# Side-chain swaps in a nanobody against a TIGR03757 protein

A lone phenylalanine is the only aromatic residue in a largely helical site where aliphatic and charged side chains mingle. The site belongs to the target, a TIGR03757 family integrating conjugative element protein from Betaproteobacteria.

Target sequence: MLMHKPTTESNRQLARARRMPWLAGWILAASVHAQPASTDLYRGITKVEVFANSAMVITGGEPLRYQLAIYRLDALKNVEAAINQRLPKTEAAARAYFQANQAEIKKQITPHVLSAANGIALARHYKIDRLPAIVVDGANVIYGVPDVPQALALVQQHRAAAAKR

Starting nanobody (VHH): EVQLVESGGGVVQPGGSLRLSCAASGFTISKYYLYWYRQAAGIERELIAAILTSGFTSYVDSVKGRFTISRDNSENTMYLQMNSLRAEDTGLYYCATLNPSRGVFDLDYWGQGTLVTVSS

Predicted complex (target, then binder):
């Protein structure tokens, strides 16, 4: 049984930690004040999902360039309040009104109910914990930016940085 | 401790029926919006039915007329009656709740899911 004992050479380990001190980081809060007009803003973007409440103004959505969905997560309570305001004051009259108008009420309200419920499920899936939030391509989450082009610019900067690695 | 527990899933033939239950503990469902979602393999979880605190119900087109969502506040339970089942209804079915009085960032309660398989 032959045993070889090689070893010794040079583990001059490069314990050369580049002593990266705590320059962690510039969290570049990139202040993107001007929208680039270039098609590079939209490169590789296929789906944009916006999560907001009804009071938030979302700007710059371009549904001709990508799939756009805007989910107002408080829409269900606004819908229910609007129904209740239209009901007569007595229970008997309110029941009669609802029965007589149920089909029209369902037709007007169902898209809002389904959209809000889908948005809540998606917000949970993405682990969204603050608004507004913009999710790009199901992967990049941008918080606190209600302007879609600005959010896309941040995504493109992040993708460009990742591509250089 | 808050829990939602789905039950009533199983294997059923096309055209058959199932009734799913979602029992809540640790909170009362009467002040909550209630939902059923389903997830087929390789597809994201989709909403199929909703019932609001007012009793208003909504359904996606693919289940309208076949499925009925309901609640029983005295039993602290919601239900999904599924009739005329089809192969495309196969999937994992989840119940979920939302308290409309809390902020939109507050946690929904979700169940673990119950499996429905429609096959011959």
């Amino acid at each position: 049984m032959l045993m070889h004992k090689p070893t010794t050479e040079s583990n001059r380990q490069l314990a050369r930690a580049r002593r990266m001190p705590w320059l962690a980081g510039w969290i570049l809060a990139a202040s993107v004040h001007a929208q680039p007009a270039s098609t590079d803003l939209y490169r590789g973007i296929t789906k944009v999902e916006v999560f907001a409440n009804s009071a938030m103004v979302i700007t710059g959505g371009e549904p001709l360039r990508y799939q756009l969905a805007i989910y107002r997560l408080d829409a269900l309570k606004n819908v229910e309040a609007a129904i209740n305001q239209r009901l007569p004051k007595t229970e008997a009259a309110a029941r009669a009104y609802f029965q007589a108008n149920q089909a029209e009420i369902k037709k007007q309200i169902t898209p809002h109910v389904l959209s809000a419920a889908n948005g809540i499920a998606l917000a949970r899936h993405y682990k969204i914990d603050r608004l507004p939030a913009i999710v790009v391509d199901g992967a990049n989450v941008i918080y606190g930016v209600p302007d879609v082009p600005q959010a896309l610019a941040l995504v493109q900067q992040h993708r460009a940085a990742a591509a250089k690695r | 401790e808050v829990q939602l527990v789905e039950s009533g899933g199983g294997v059923v033939q096309p055209g058959g029926s199932l009734r799913l239950s979602c029992a809540a503990s640790g909170f009362t469902i009467s002040k909550y919006y209630l939902y059923w979602y389903r997830q087929a393999a390789g597809i994201e979880r989709e909403l199929i039915a909703a019932i609001l605190t007012s009793g208003f119900t909504s359904y996606v087109d693919s289940v309208k007329g076949r499925f009925t969502i309901s609640r029983d506040n005295s039993e602290n339970t919601m239900y999904l009656q599924m009739n005329s089942l089809r192969a495309e209804d196969t999937g994992l079915y989840y119940c979920a709740t939302l308290n409309p009085s809390r902020g939109v960032f507050d946690l929904d309660y979700w169940g673990q899911g119950t499996l429905v398989t429609v096959s011959s």

All structures and changes in binding described here are computed, not measured. Numbering is sequential along each chain and follows no antibody scheme. Every swap is in the binder, and each mutant is built from and compared with the template, the best design so far.

## F56->S + S58->G

This mutant underperforms in silico and is dropped. CDR2 gives up an aromatic ring and gains a flexible glycine, but neither the mutant nor the starting nanobody docks reliably, so contacts cannot explain the result.

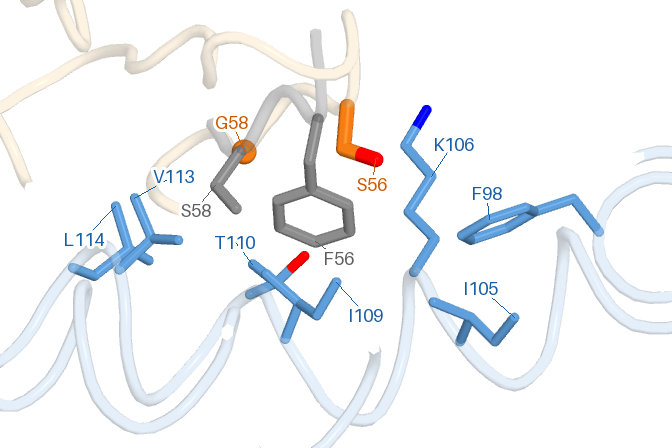
F56->S and S58->G near target F98, I109 and V113, with old side chains gray, new ones orange and target residues blue. These views use one predicted model apiece and draw its polar contacts as dashes; the discussion ignores those that don't recur across predictions.

## Y33->R + F56->W

These swaps are predicted to impair binding and are not kept. CDR1 gains a positive charge and CDR2 a larger ring, with no dependable pose to show what either touches.

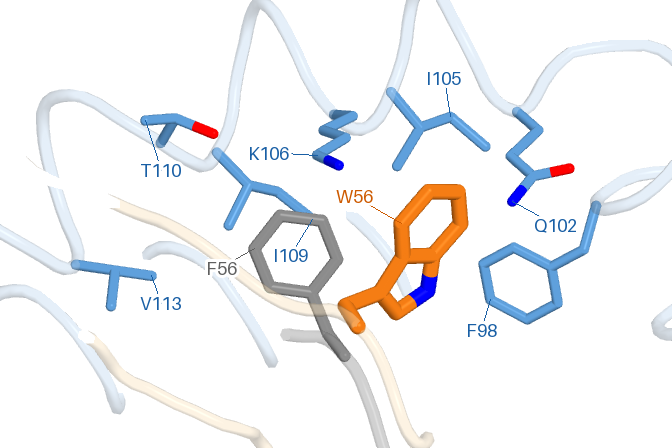
F56->W beside target F98, Q102 and I105.

## Y35->I + V104->Q

Predicted binding is about the same, so the template stays. Removing a CDR1 ring while adding a CDR3 amide leaves the docking uncertain.

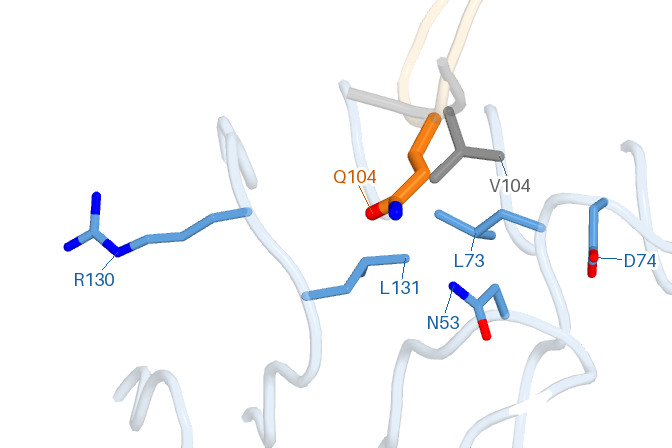
V104->Q near target L73, R130 and L131.

## Y33->M + T57->D

By the score, this pair is level with the template, which is retained. A flexible methionine in CDR1 and an acid in CDR2 yield no well-defined interface.

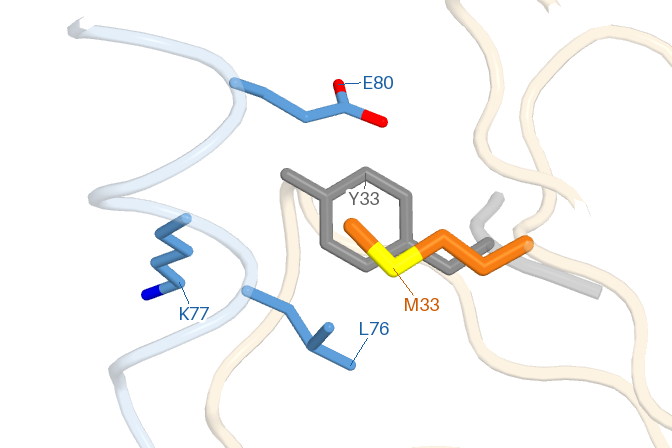
Y33->M beside target L76, K77 and E80.

## S58->F + F105->L

This mutant outperforms in silico and becomes the template. A defined pose emerges: binder F58 in CDR2 rests against target I109, T110 and V113, while binder L105 in CDR3 lies along the target loop from I128 to L131. Phenylalanine can plausibly bury a hydrophobic helical surface that serine cannot cover, although this pair does not separate the two swaps.

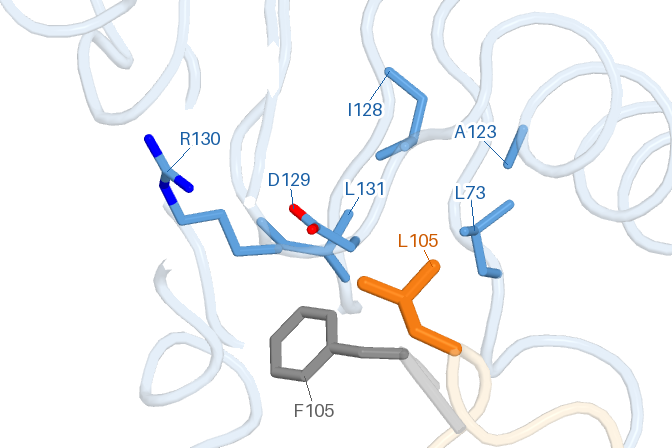
F105->L beside target I128, D129, R130 and L131.

## F56->G + F58->G

The double swap is expected to reduce affinity greatly and is discarded. Binder F56 covers target F98, Q102 and I105, next to the patch under binder F58. Without the rings, reliable docking disappears, probably through lost hydrophobic burial and a looser backbone.

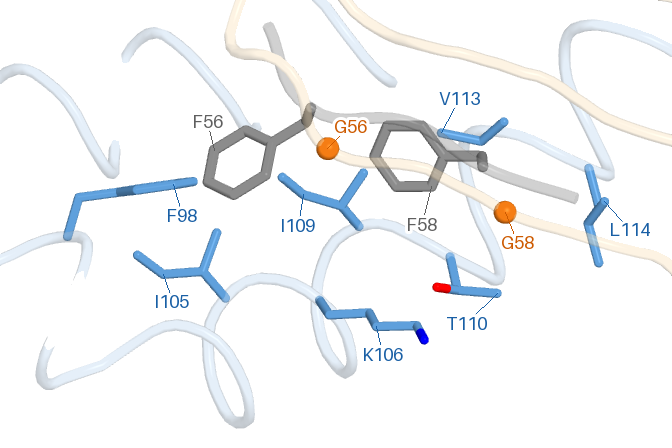
F56->G and F58->G near target F98, I105, I109 and V113.

## S54->R + L105->F

Little change in affinity is expected, and the template stands. Binder position 54 trades hydrogen bonds to target E80 for one to N84 and contact with L87. Binder F105 stays on the target loop, losing R130 and reaching L73. The pose survives the return of F105, hinting that F58 matters more in establishing it.

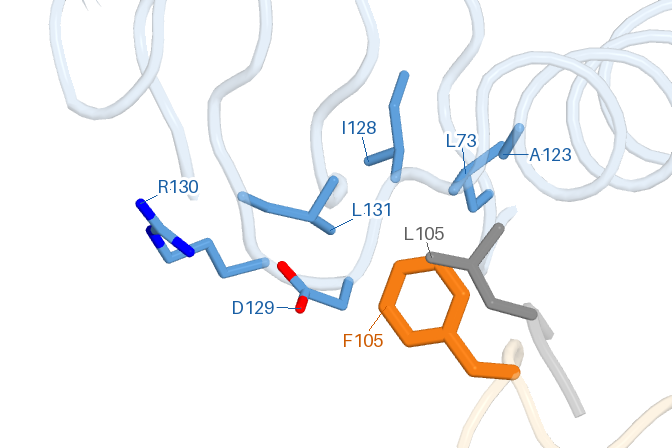
L105->F beside target L73, I128 and L131.

## F58->N + L105->F

Inferior by the score, this mutant is set aside. A small amide replaces the ring over target I109, T110 and V113, and the pose becomes uncertain. Because binder F105 is tolerated in the preceding mutant, losing F58 is the likelier cause.

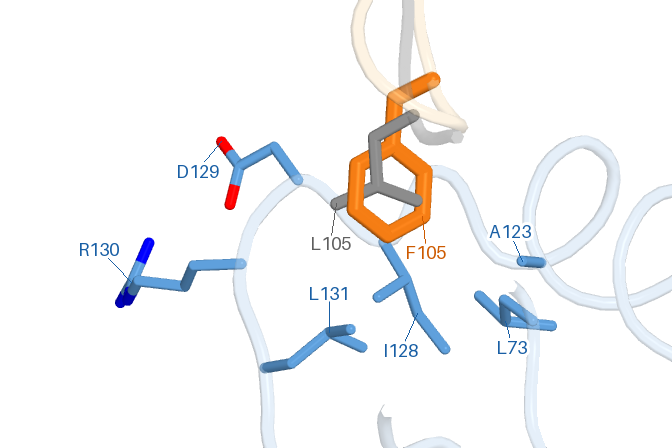
L105->F near target L73, D129 and L131.

## S54->N + Y59->H

Together these swaps are predicted to improve binding greatly, and both enter the template. Binder S54 bonds only to target E80; the longer asparagine keeps the backbone hydrogen bond, fits against target E80 and F98, and bonds to target N84. Binder Y59 merely grazes target L114, whereas H59 makes a backbone hydrogen bond to target K106.

Elsewhere, binder D61 forms a salt bridge with that lysine, and binder F58 takes over from L47 against target L114. CDR2 appears anchored on both sides of its rings, though neither swap can be credited alone.

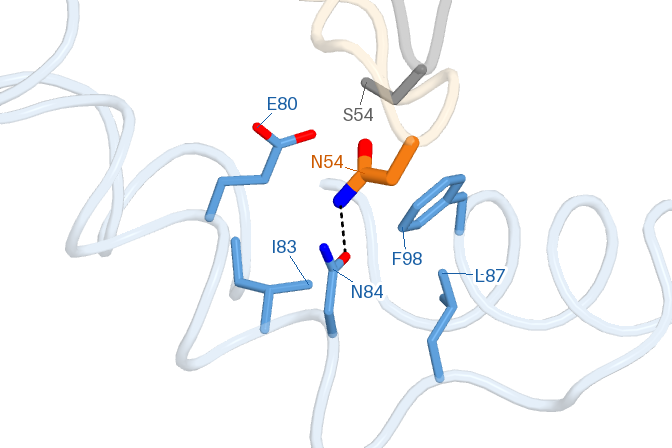
S54->N beside target E80, N84 and F98.

## P100->E + L107->N

This mutant is superior by the score and is carried forward. Binder P100 has a backbone hydrogen bond to target K77; E100 instead bonds to target N53 and touches L131, despite lying near the like-charged target D74. Binder N107 bonds to the backbone of target I128, where leucine has no lasting contact.

The pose shifts, bringing binder Y33, Y35 and L98 against target K77, I120 and L73, respectively. The gain may reflect this reseating as much as the new polar bonds.

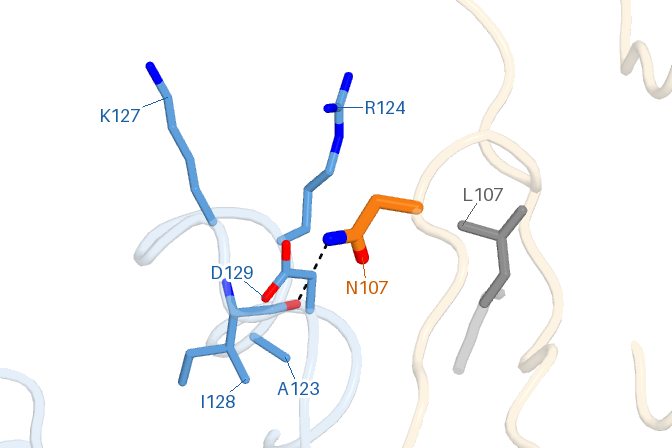
L107->N near target R124 and I128, with the old binder overlaid on the new pose.

## N54->S + N107->Y

The pair is expected to reduce affinity and is not adopted. Binder Y107 adds packing and hydrogen bonds around target A123, R124 and I128. Binder S54, however, loses target N84 and F98, and the CDR2 rings lose target Q102 and K106. These losses may outweigh whatever tyrosine offers.

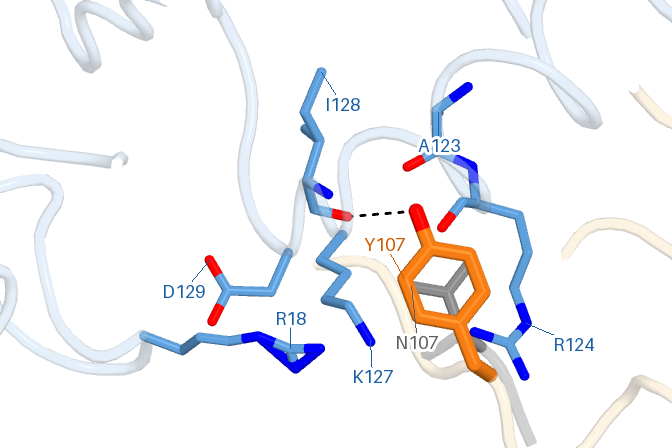
N107->Y beside target A123, R124 and I128.

## L98->F + L105->Y

In silico, this mutant underperforms the template, which remains. Binder position 98 still touches target L73, D74 and I120, but binder Y105 loses target L73, I128 and the backbone pairing with D129. Binder G103 also loses its backbone bond to target L131. The added bulk may keep CDR3 from lying closely along the target loop.

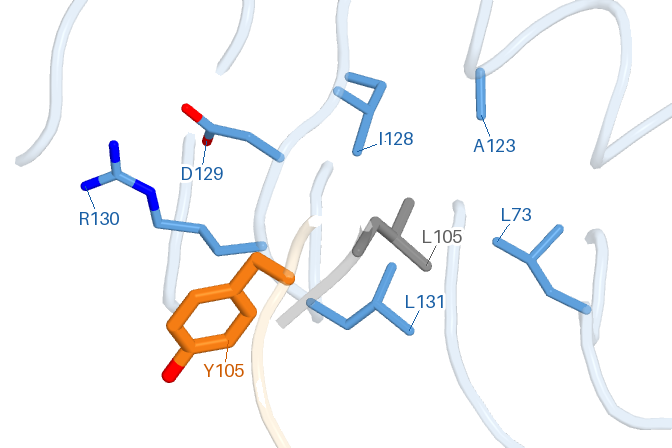
L105->Y beside target L73, D129 and L131.

## G55->L + L105->N

This mutant is far inferior by the score and is rejected. Binder L55 contacts target F98 more fully than glycine does, but binder N105 abandons the loop and only brushes target L73 and I120 as the pose shifts. An amide probably suits leucine's hydrophobic seat poorly, although losing glycine's flexibility could also contribute.

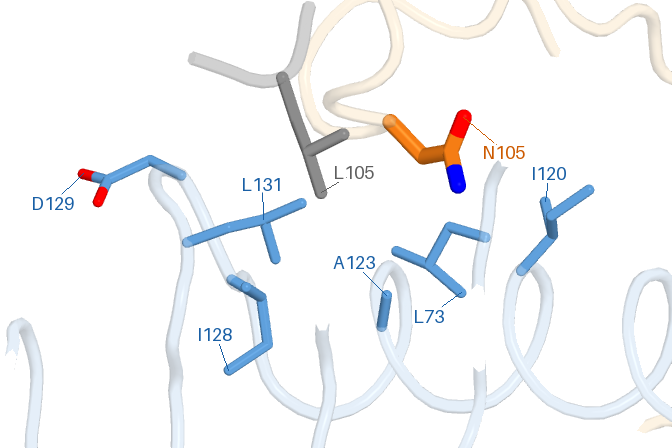
L105->N near target L73, I120 and I128.

## T57->A + F58->I

These swaps are predicted to impair binding severely, so neither is kept. The backbone hydrogen bond from binder position 57 moves from target Q102 to K106. Binder I58 retains target T110 and V113 but loses K106 and I109, and the nanobody shifts. Hydrophobicity alone may be insufficient where a broad ring spans the helix.

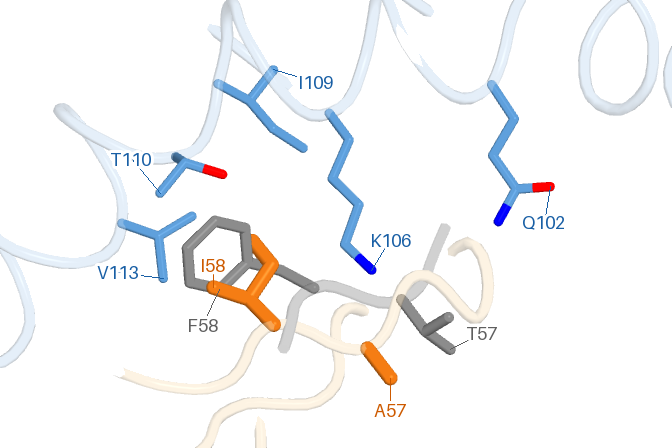
T57->A and F58->I beside target K106, I109 and V113.

## Y33->W + V104->Y

The mutant underperforms by a wide margin in silico and is dropped. Binder W33 keeps target L76 and a hydrogen bond to E80 but loses K77. Binder Y104 reaches target L131, whereas valine only skims D129. In the altered pose, binder L52 leaves target E80 and binder Y35 leaves target I120, suggesting that the larger rings unseat their neighbours.

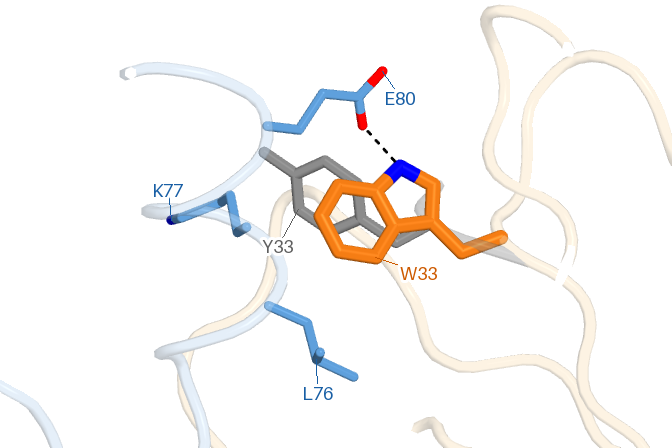
Y33->W beside target L76, K77 and E80.

## L52->N + N107->I

This combination is expected to reduce affinity sharply, leaving the template in place. It replaces the leucine resting on target E80 and the amide bonded to the backbone of target I128. No credible pose remains, and either loss could be responsible.

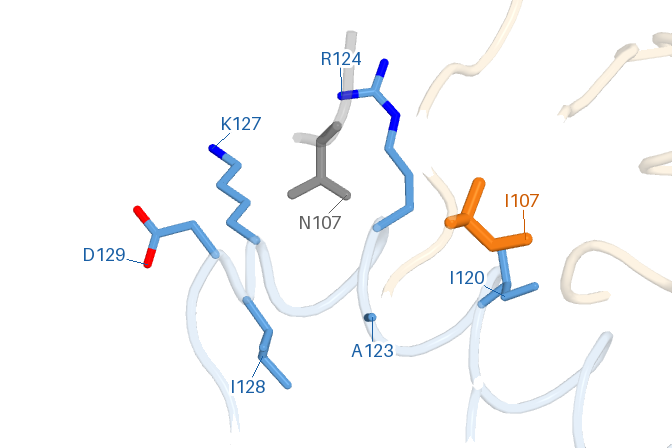
N107->I near target R124 and I128, with the mutant overlaid on the template's pose.

## Y33->R + G103->R

The score places this mutant far below the template, and it is discarded. Binder R33 turns a hydrogen bond with target E80 into a salt bridge, but binder R103 loses glycine's backbone pairing with target L131 and the pose moves. Charge pairing apparently cannot offset the missing ring, the disturbed CDR3, or both.

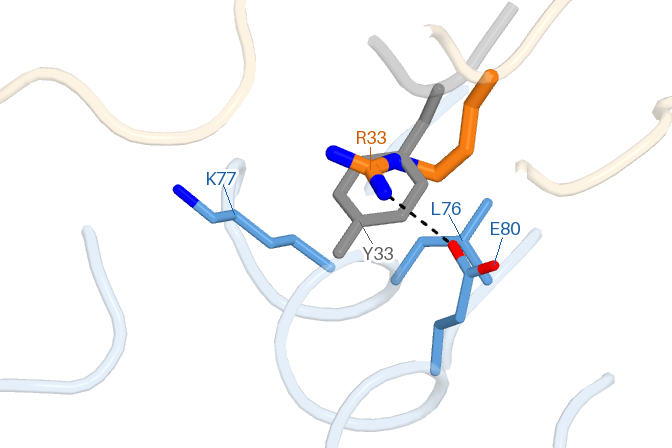
Y33->R beside target L76, K77 and E80.

## N54->T + L98->Q

Binding is predicted to be greatly impaired, and neither swap is retained. Binder T54 still reaches target E80 but loses N84 and F98. Binder Q98 keeps target I120 while exchanging packing against L73 and D74 for a bond to the L73 backbone. The pose shifts and both CDR2 rings lose contacts, so the damage probably extends beyond the swapped positions.

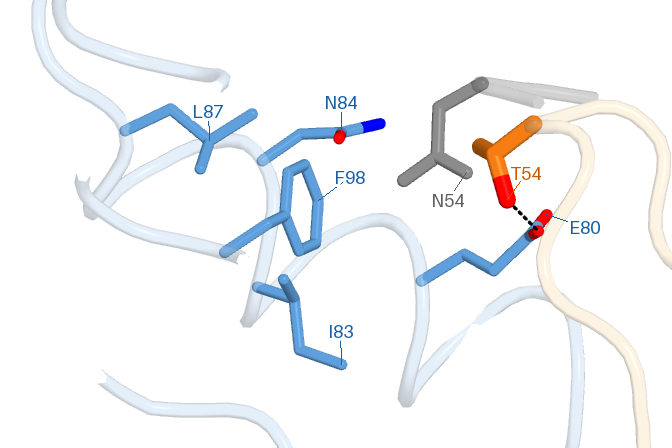
N54->T beside target E80, N84 and F98.

## S58->F + F105->L + S54->N + Y59->H + P100->E + L107->N

The best design overall carries these six swaps. It is far superior to the starting nanobody by the score, and its interface is confidently predicted.

Final sequence: EVQLVESGGGVVQPGGSLRLSCAASGFTISKYYLYWYRQAAGIERELIAAILTNGFTFHVDSVKGRFTISRDNSENTMYLQMNSLRAEDTGLYYCATLNESRGVLDNDYWGQGTLVTVSS

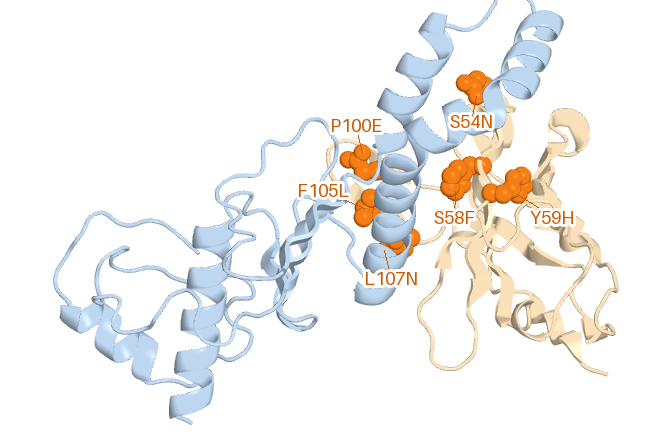
The final complex, with the target pale blue, the binder pale orange and side chains that differ from the start as orange spheres.

The predictions favor aromatic rings at binder positions 56 and 58, spread over the target's helical surface from F98 to V113. Around target E80, they favor binder Y33, L52 and T53, with an asparagine at 54 that also reaches target N84. In CDR3, they prefer leucines at 98 and 105 against target L73, though phenylalanine at 105 is tolerated in one setting. Binder G103 and L105 pair with the target loop's backbone, flanked by the hydrogen-bonding side chains of binder E100 and N107.

Because the swaps come in pairs, individual preferences are inferences. With that caution, the predictions argue against stripping the CDR2 rings, making binder positions 52, 98 or 105 polar, or adding bulk that disturbs the backbone pairing, even in exchange for a new contact.